Nanobody mutations against a Methylobacterium DUF1488 protein

Target, a DUF1488 domain-containing protein from Methylobacterium: MPLERYTHGSPHYDAGTEGAIRFPMTDGQRVIACEITAEVLRDTFGEDGSDPLDEFLRHRAAIEAAASRAFDVGSFPNDLMELTTADFRGARPS

Starting binder, a 113-residue nanobody (VHH): EVQLVESGGGVVQPGGSLRLSCVASRIDYIVEISAWYRQTPGNQRDWLATIALDGYTMYADSVKGRFTVSRDNAKNTVYLQMNSLRPEDTALYYCRDILGQYWGQGTLVTVSS

Predicted structure:
Amino acid sequence: MPLERYTHGSPHYDAGTEGAIRFPMTDGQRVIACEITAEVLRDTFGEDGSDPLDEFLRHRAAIEAAASRAFDVGSFPNDLMELTTADFRGARPS
Amino acid sequence: EVQLVESGGGVVQPGGSLRLSCVASRIDYIVEISAWYRQTPGNQRDWLATIALDGYTMYADSVKGRFTVSRDNAKNTVYLQMNSLRPEDTALYYCRDILGQYWGQGTLVTVSS
């Protein structure tokens, strides 16, 4: 099953890492906790010091697509995925 | 510091039942406890069940029909009812939050005759 948005949960700021966004996704069985840092958001999409949650929401579909592609080819122990700029290779910012 | 706390583990015979509970250590900080995992020595943690705040549930094939996850939102507590226990269910059982930020210390379940 492809990784898709987990509609029974919501994105939130990470409790520890300032500006990082955590968001739940699912393969239809389990939930994968995904994370994107403010640095990765900025390096992939950002113009300047935009609010990271707002930036995440503007690009949510692209970020989730990148997570889905990474899930197809990777291994994620503890059901945790930390996105990097490399995960957006070949993607187009929306 | 927030910590998840599992309880209810113990020793049971095959075919027996146990009910595990999970709470957050700080009542003034709401953590969405969402999932149960288990781990045997030398192996990764295996996902067992997930429950959302709205009551939506998902189960691993290995436990469907035997385990039931539930929650009491007023107590911010998540439960795992384990029935028809087998020796292969022997493991350290963990709960986890929806955002993957916290793990509990684990509660040991031993199924042996």

The target site combines strand residues, including H12, R22, F23, P24 and V31, with loop residues, including Y6, H8, Q29, R30, N78 and D79. At the start, the binder's CDR2 lies against target Y6, H8, Q29 and R30, while CDR3 runs past target H12, R22 and P24. Binder framework residues also take part: Y37 meets target D79, W47 meets target Q29 and R30, and W103 meets target N78.

All structures and binding outcomes here are computed predictions, with no experiment behind them. Numbering runs sequentially along each chain and follows no antibody scheme. Each round mutates the working design, the best binder so far.

1. Swapping in Y56N is predicted to weaken binding. Binder Y56, in CDR2, rests against target Y6 and H8, whereas the smaller asparagine reaches only H8. Losing the contact between the two tyrosines is a plausible cost, and the starting sequence remains the working design.

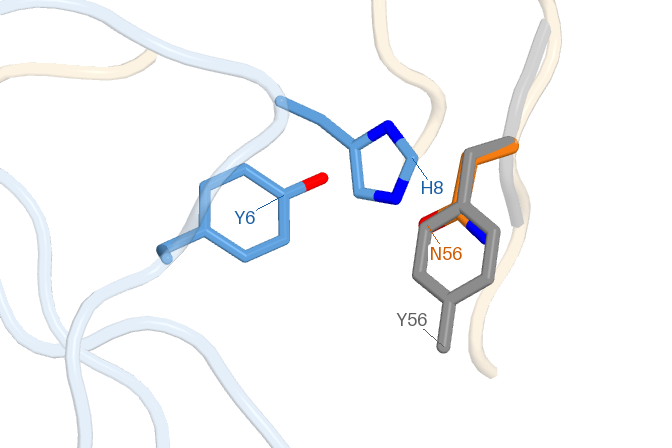
Y56N beside target Y6 and H8, with the old side chain in gray, the new one in orange and target residues in blue. Only one of the repeated predictions is pictured each time, with dashes for its possible hydrogen bonds; the text counts only contacts that most of the models share.

2. One would expect the Y56Q variant to bind far more weakly than the working design. A flexible amide replaces the ring that lies against target Y6 and H8, and the binder no longer has a reliable modelled position. There are thus no new contacts to interpret. The mutation is dropped.

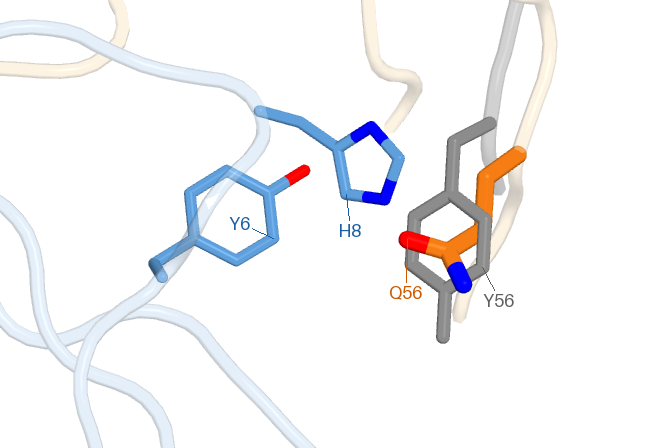
Y56Q with target Y6 and H8.

3. Bottom line on D54E: much poorer predicted binding. Binder D54, in CDR2, touches target H8 and hydrogen-bonds to it, but the variant cannot be placed with confidence. Glutamate keeps the charge and adds one methylene, which suggests that reach matters here. D54 stays.

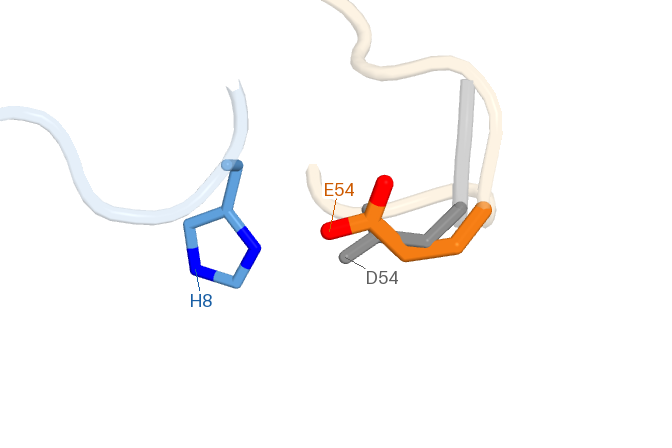
D54E with target H8.

4. Introducing A52E is predicted to leave a far weaker binder. In CDR2, the methyl group of A52 sits against target H8. A longer, charged side chain may not fit there, though the variant gives no dependable structure to confirm this. Alanine is retained.

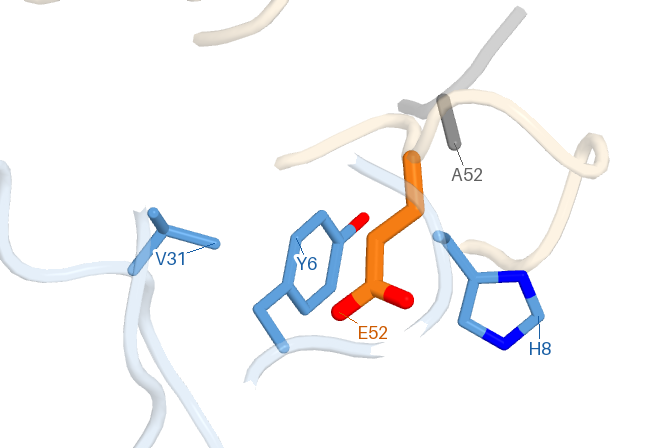
A52E laid onto the earlier design's pose, with target Y6, H8 and V31.

5. The variant carrying R96N and L99P, both in CDR3, would be expected to bind more weakly than the working design. Binder R96 hydrogen-bonds to the backbone of target N78, while the shorter asparagine finds no lasting partner. Proline keeps leucine's contacts with target H12 and R22, and binder E32 gains a hydrogen bond to target S10. The lost bond or proline's rigidity could be responsible, and neither mutation is kept.

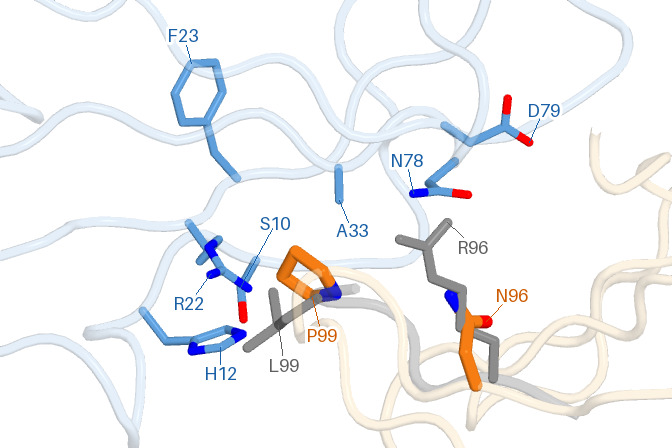
R96N and L99P amid target residues including H12, R22 and N78.

6. The verdict on L99I: improved predicted binding. Isoleucine preserves the packing against target H12 and R22 and the backbone hydrogen bond to R22, and also reaches target F23 and P24. Branching closer to the backbone seems to suit this strand surface. The bond from binder E32 to target S10 appears too, as it does in the weaker variant of round 5. L99I enters the working design.

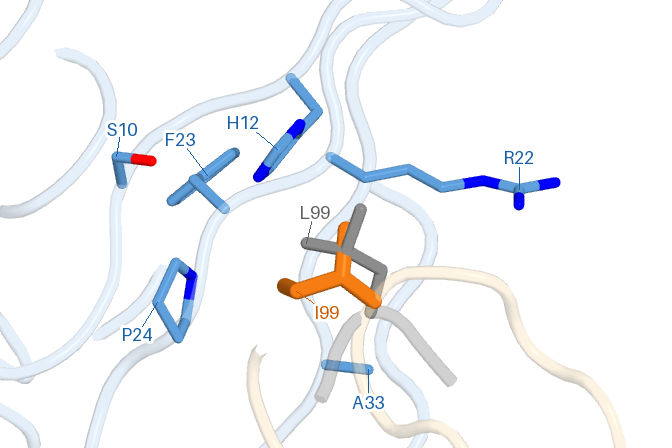
L99I amid target residues including H12, R22, F23 and P24.

7. Swapping in A52F and G100Q is predicted to weaken binding sharply. Binder A52 now touches target Y6 and H8, and the backbone of G100, in CDR3, hydrogen-bonds to target R22. The variant yields no trustworthy arrangement of the two proteins. Crowding at position 52 would agree with round 4, but the two effects cannot be separated. Both mutations are discarded.

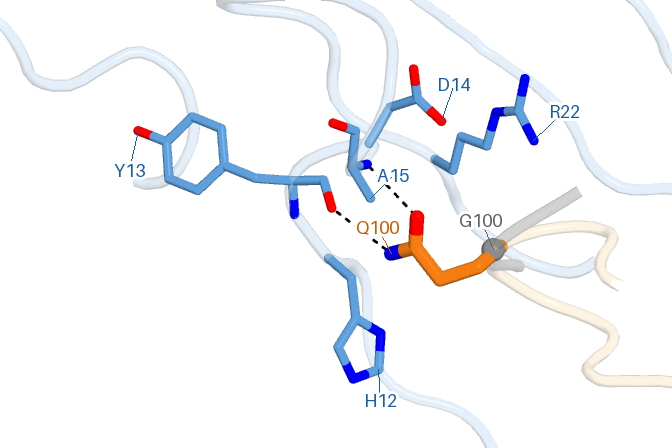
G100Q with target H12, Y13, D14, A15 and R22.

8. One would expect Y56N with G100R to bind more tightly than the working design. Binder N56 keeps tyrosine's packing against target Y6 and H8 and adds hydrogen bonds to both. Binder R100 retains the backbone bond to target R22 and adds packing and a hydrogen bond to target H12. Y56N alone is unfavorable in round 1, so either its effect depends on the surrounding sequence or G100R outweighs it. Both join L99I in the working design.

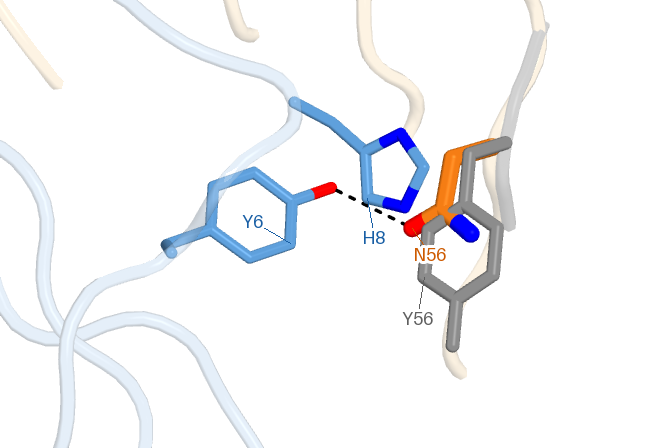
Y56N with target Y6 and H8.

9. Bottom line on Y59N: predicted binding is essentially unaffected. Neither side chain at this CDR2 position makes consistent contact with the target. A new contact between binder Q101 and target L80 brings no evident benefit, and Y59 stays.

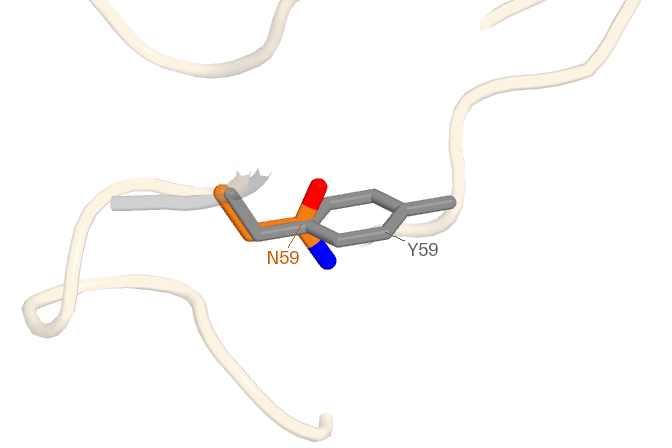
Y59N, with no target residue close enough to draw.

10. Putting in Y29F is predicted to leave an about equally good binder. This CDR1 ring does not engage the target with or without its hydroxyl, which probably explains the tolerance. Binder Q101 again picks up target L80. The working design is unchanged.

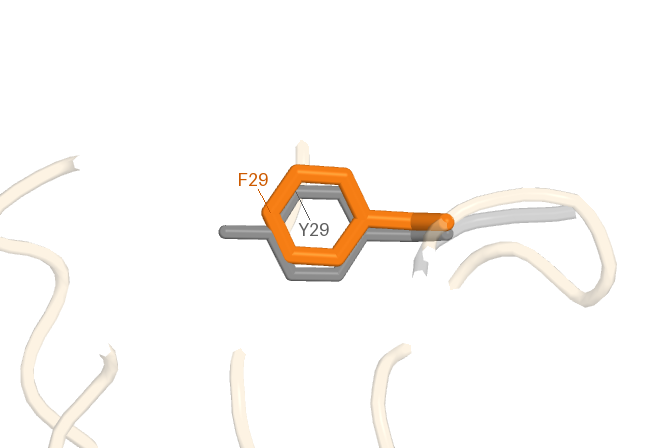
Y29F, with no target residue within drawing range.

11. The N56V and M58Y variant would be expected to bind about as tightly as the working design. Valine gives up the hydrogen bonds to target Y6 and H8 and only grazes Y6. Nearby in CDR2, tyrosine keeps methionine's contacts with target Y6 and R30 and adds target Q29 and V31. Other contacts shift too: binder I33 trades target G9 for V31, and binder W103 leaves target N78. Gains may offset losses, and the pair is not adopted.

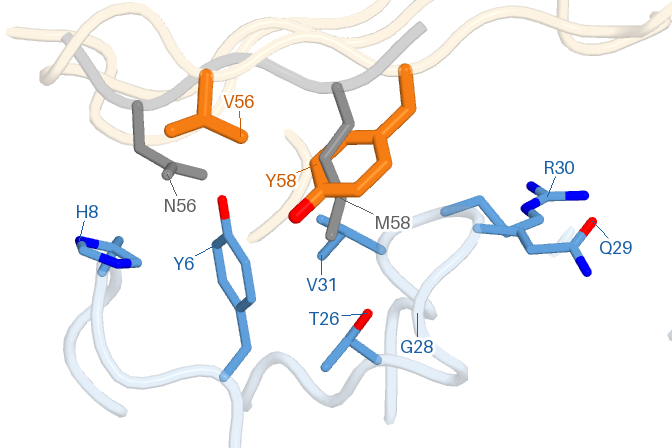
N56V and M58Y amid target residues including Y6, H8, Q29, R30 and V31.

12. The verdict on I99P: poorer predicted binding. Proline still meets target H12, R22 and F23 but loses target P24, one of the contacts gained in round 6. New contacts elsewhere, including a hydrogen bond from binder Q101 to target E35, apparently do not compensate. I99 stays.

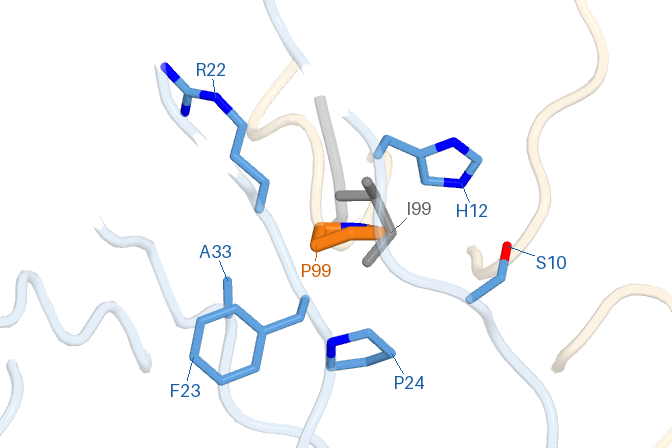
I99P amid target residues including H12, R22, F23 and P24.

13. Swapping in N56W is predicted to leave a much weaker binder. Tryptophan lies against target Y6 and H8 but makes neither of asparagine's hydrogen bonds. Binder A52 and M58 both lose target Y6, and binder W103 loses target N78. Since the round 11 variant forgoes the same hydrogen bonds at no net cost, the bulky indole probably does further harm by displacing its neighbors. N56 is retained.

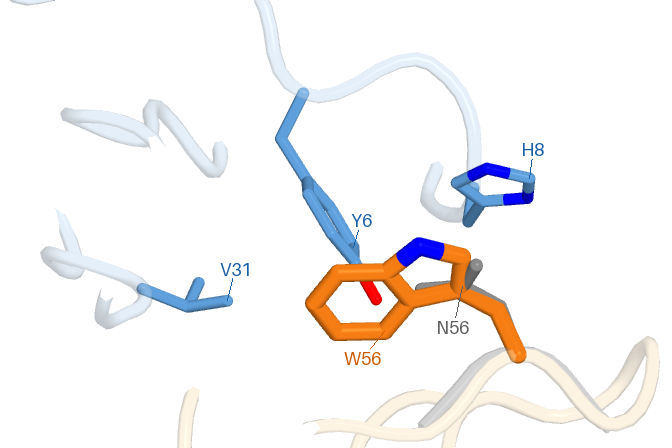
N56W with target Y6, H8 and V31.

14. One would expect the R100S variant to bind about as tightly as the working design. Serine keeps the backbone hydrogen bond to target R22 but loses both interactions with target H12. Those interactions therefore look dispensable, which cautions against crediting them for round 8. The working design keeps R100.

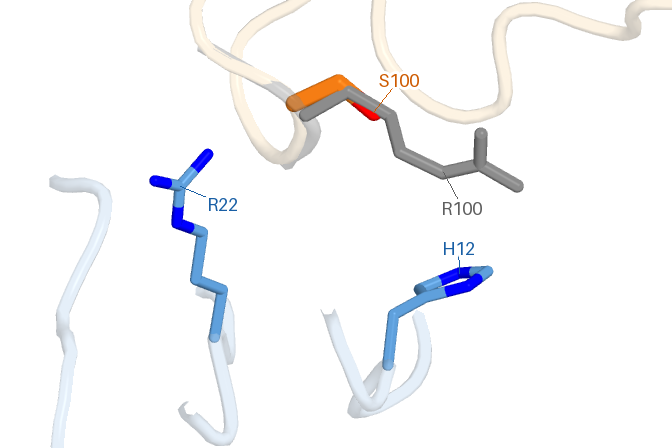
R100S with target H12 and R22.

15. Bottom line on R100N: poorer predicted binding. Like serine, asparagine loses target H12 and retains the backbone bond to target R22, and here binder E32 gains a hydrogen bond to target H12. The contacts do not explain why asparagine fares worse than serine. The mutation is dropped.

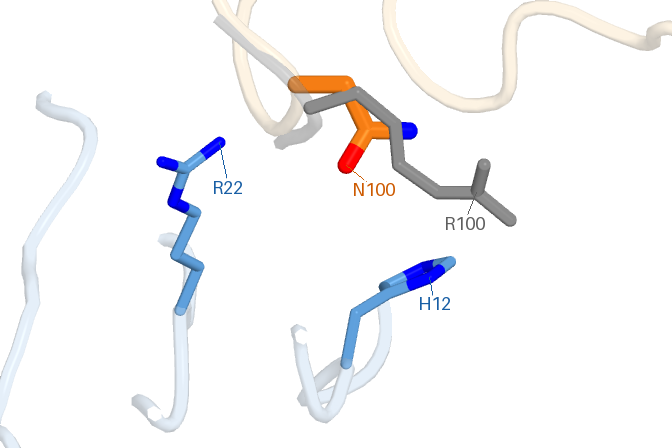
R100N with target H12 and R22.

16. Introducing I33V and R100P is predicted to weaken binding greatly. In CDR1, binder I33 touches target Y6, G9 and P24, whereas the shorter valine reaches only Y6. Proline loses the bonds to target H12 and R22 and merely brushes target D14, A15 and R22. Its constrained backbone may distort CDR3, but either mutation could account for the drop. Neither is kept.

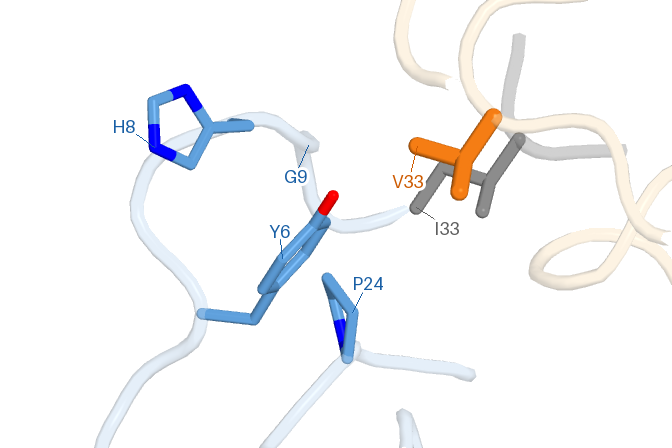
I33V with target Y6, H8, G9 and P24.

The best design overall carries Y56N, L99I and G100R. It is predicted to bind far better than the starting nanobody, with moderate confidence in the modelled interface.

Final design: EVQLVESGGGVVQPGGSLRLSCVASRIDYIVEISAWYRQTPGNQRDWLATIALDGNTMYADSVKGRFTVSRDNAKNTVYLQMNSLRPEDTALYYCRDIIRQYWGQGTLVTVSS

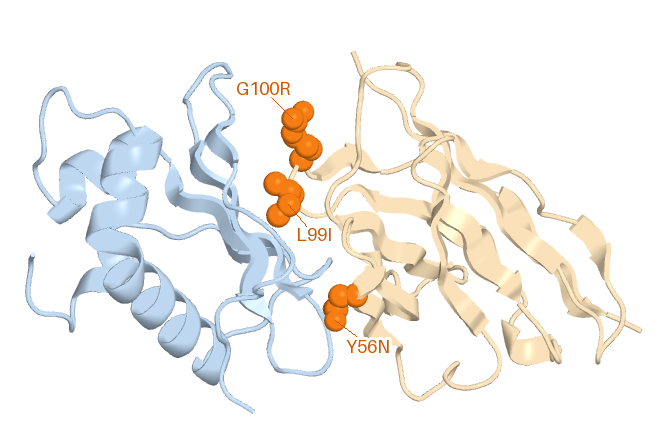
The whole final complex, with the target in pale blue, the binder in pale orange and the side chains that differ from the start as orange spheres.

Against this target, the predictions favor a CDR3 that fits closely over the strands, with isoleucine at binder position 99 covering target H12, R22, F23 and P24. At binder position 100, arginine and serine serve about equally. Both keep the backbone bond to target R22, though so does the less favorable asparagine. Binder R96 and I33 seem worth preserving, but each is changed only as part of a pair. The framework contacts of binder Y37, W47 and W103 are present in the final design and remain untested.

Around target Y6 and H8, the predictions favor compact CDR2 side chains: alanine at 52, aspartate at 54 and, alongside I99 and R100, a hydrogen-bonding asparagine at 56. Valine at 56 paired with tyrosine at 58 is a comparable alternative. The mutations tried at binder positions 29 and 59, off the interface, make little difference. The predictions argue against larger residues at 52, glutamate at 54, glutamine or tryptophan at 56, and proline at 99 and possibly at 100.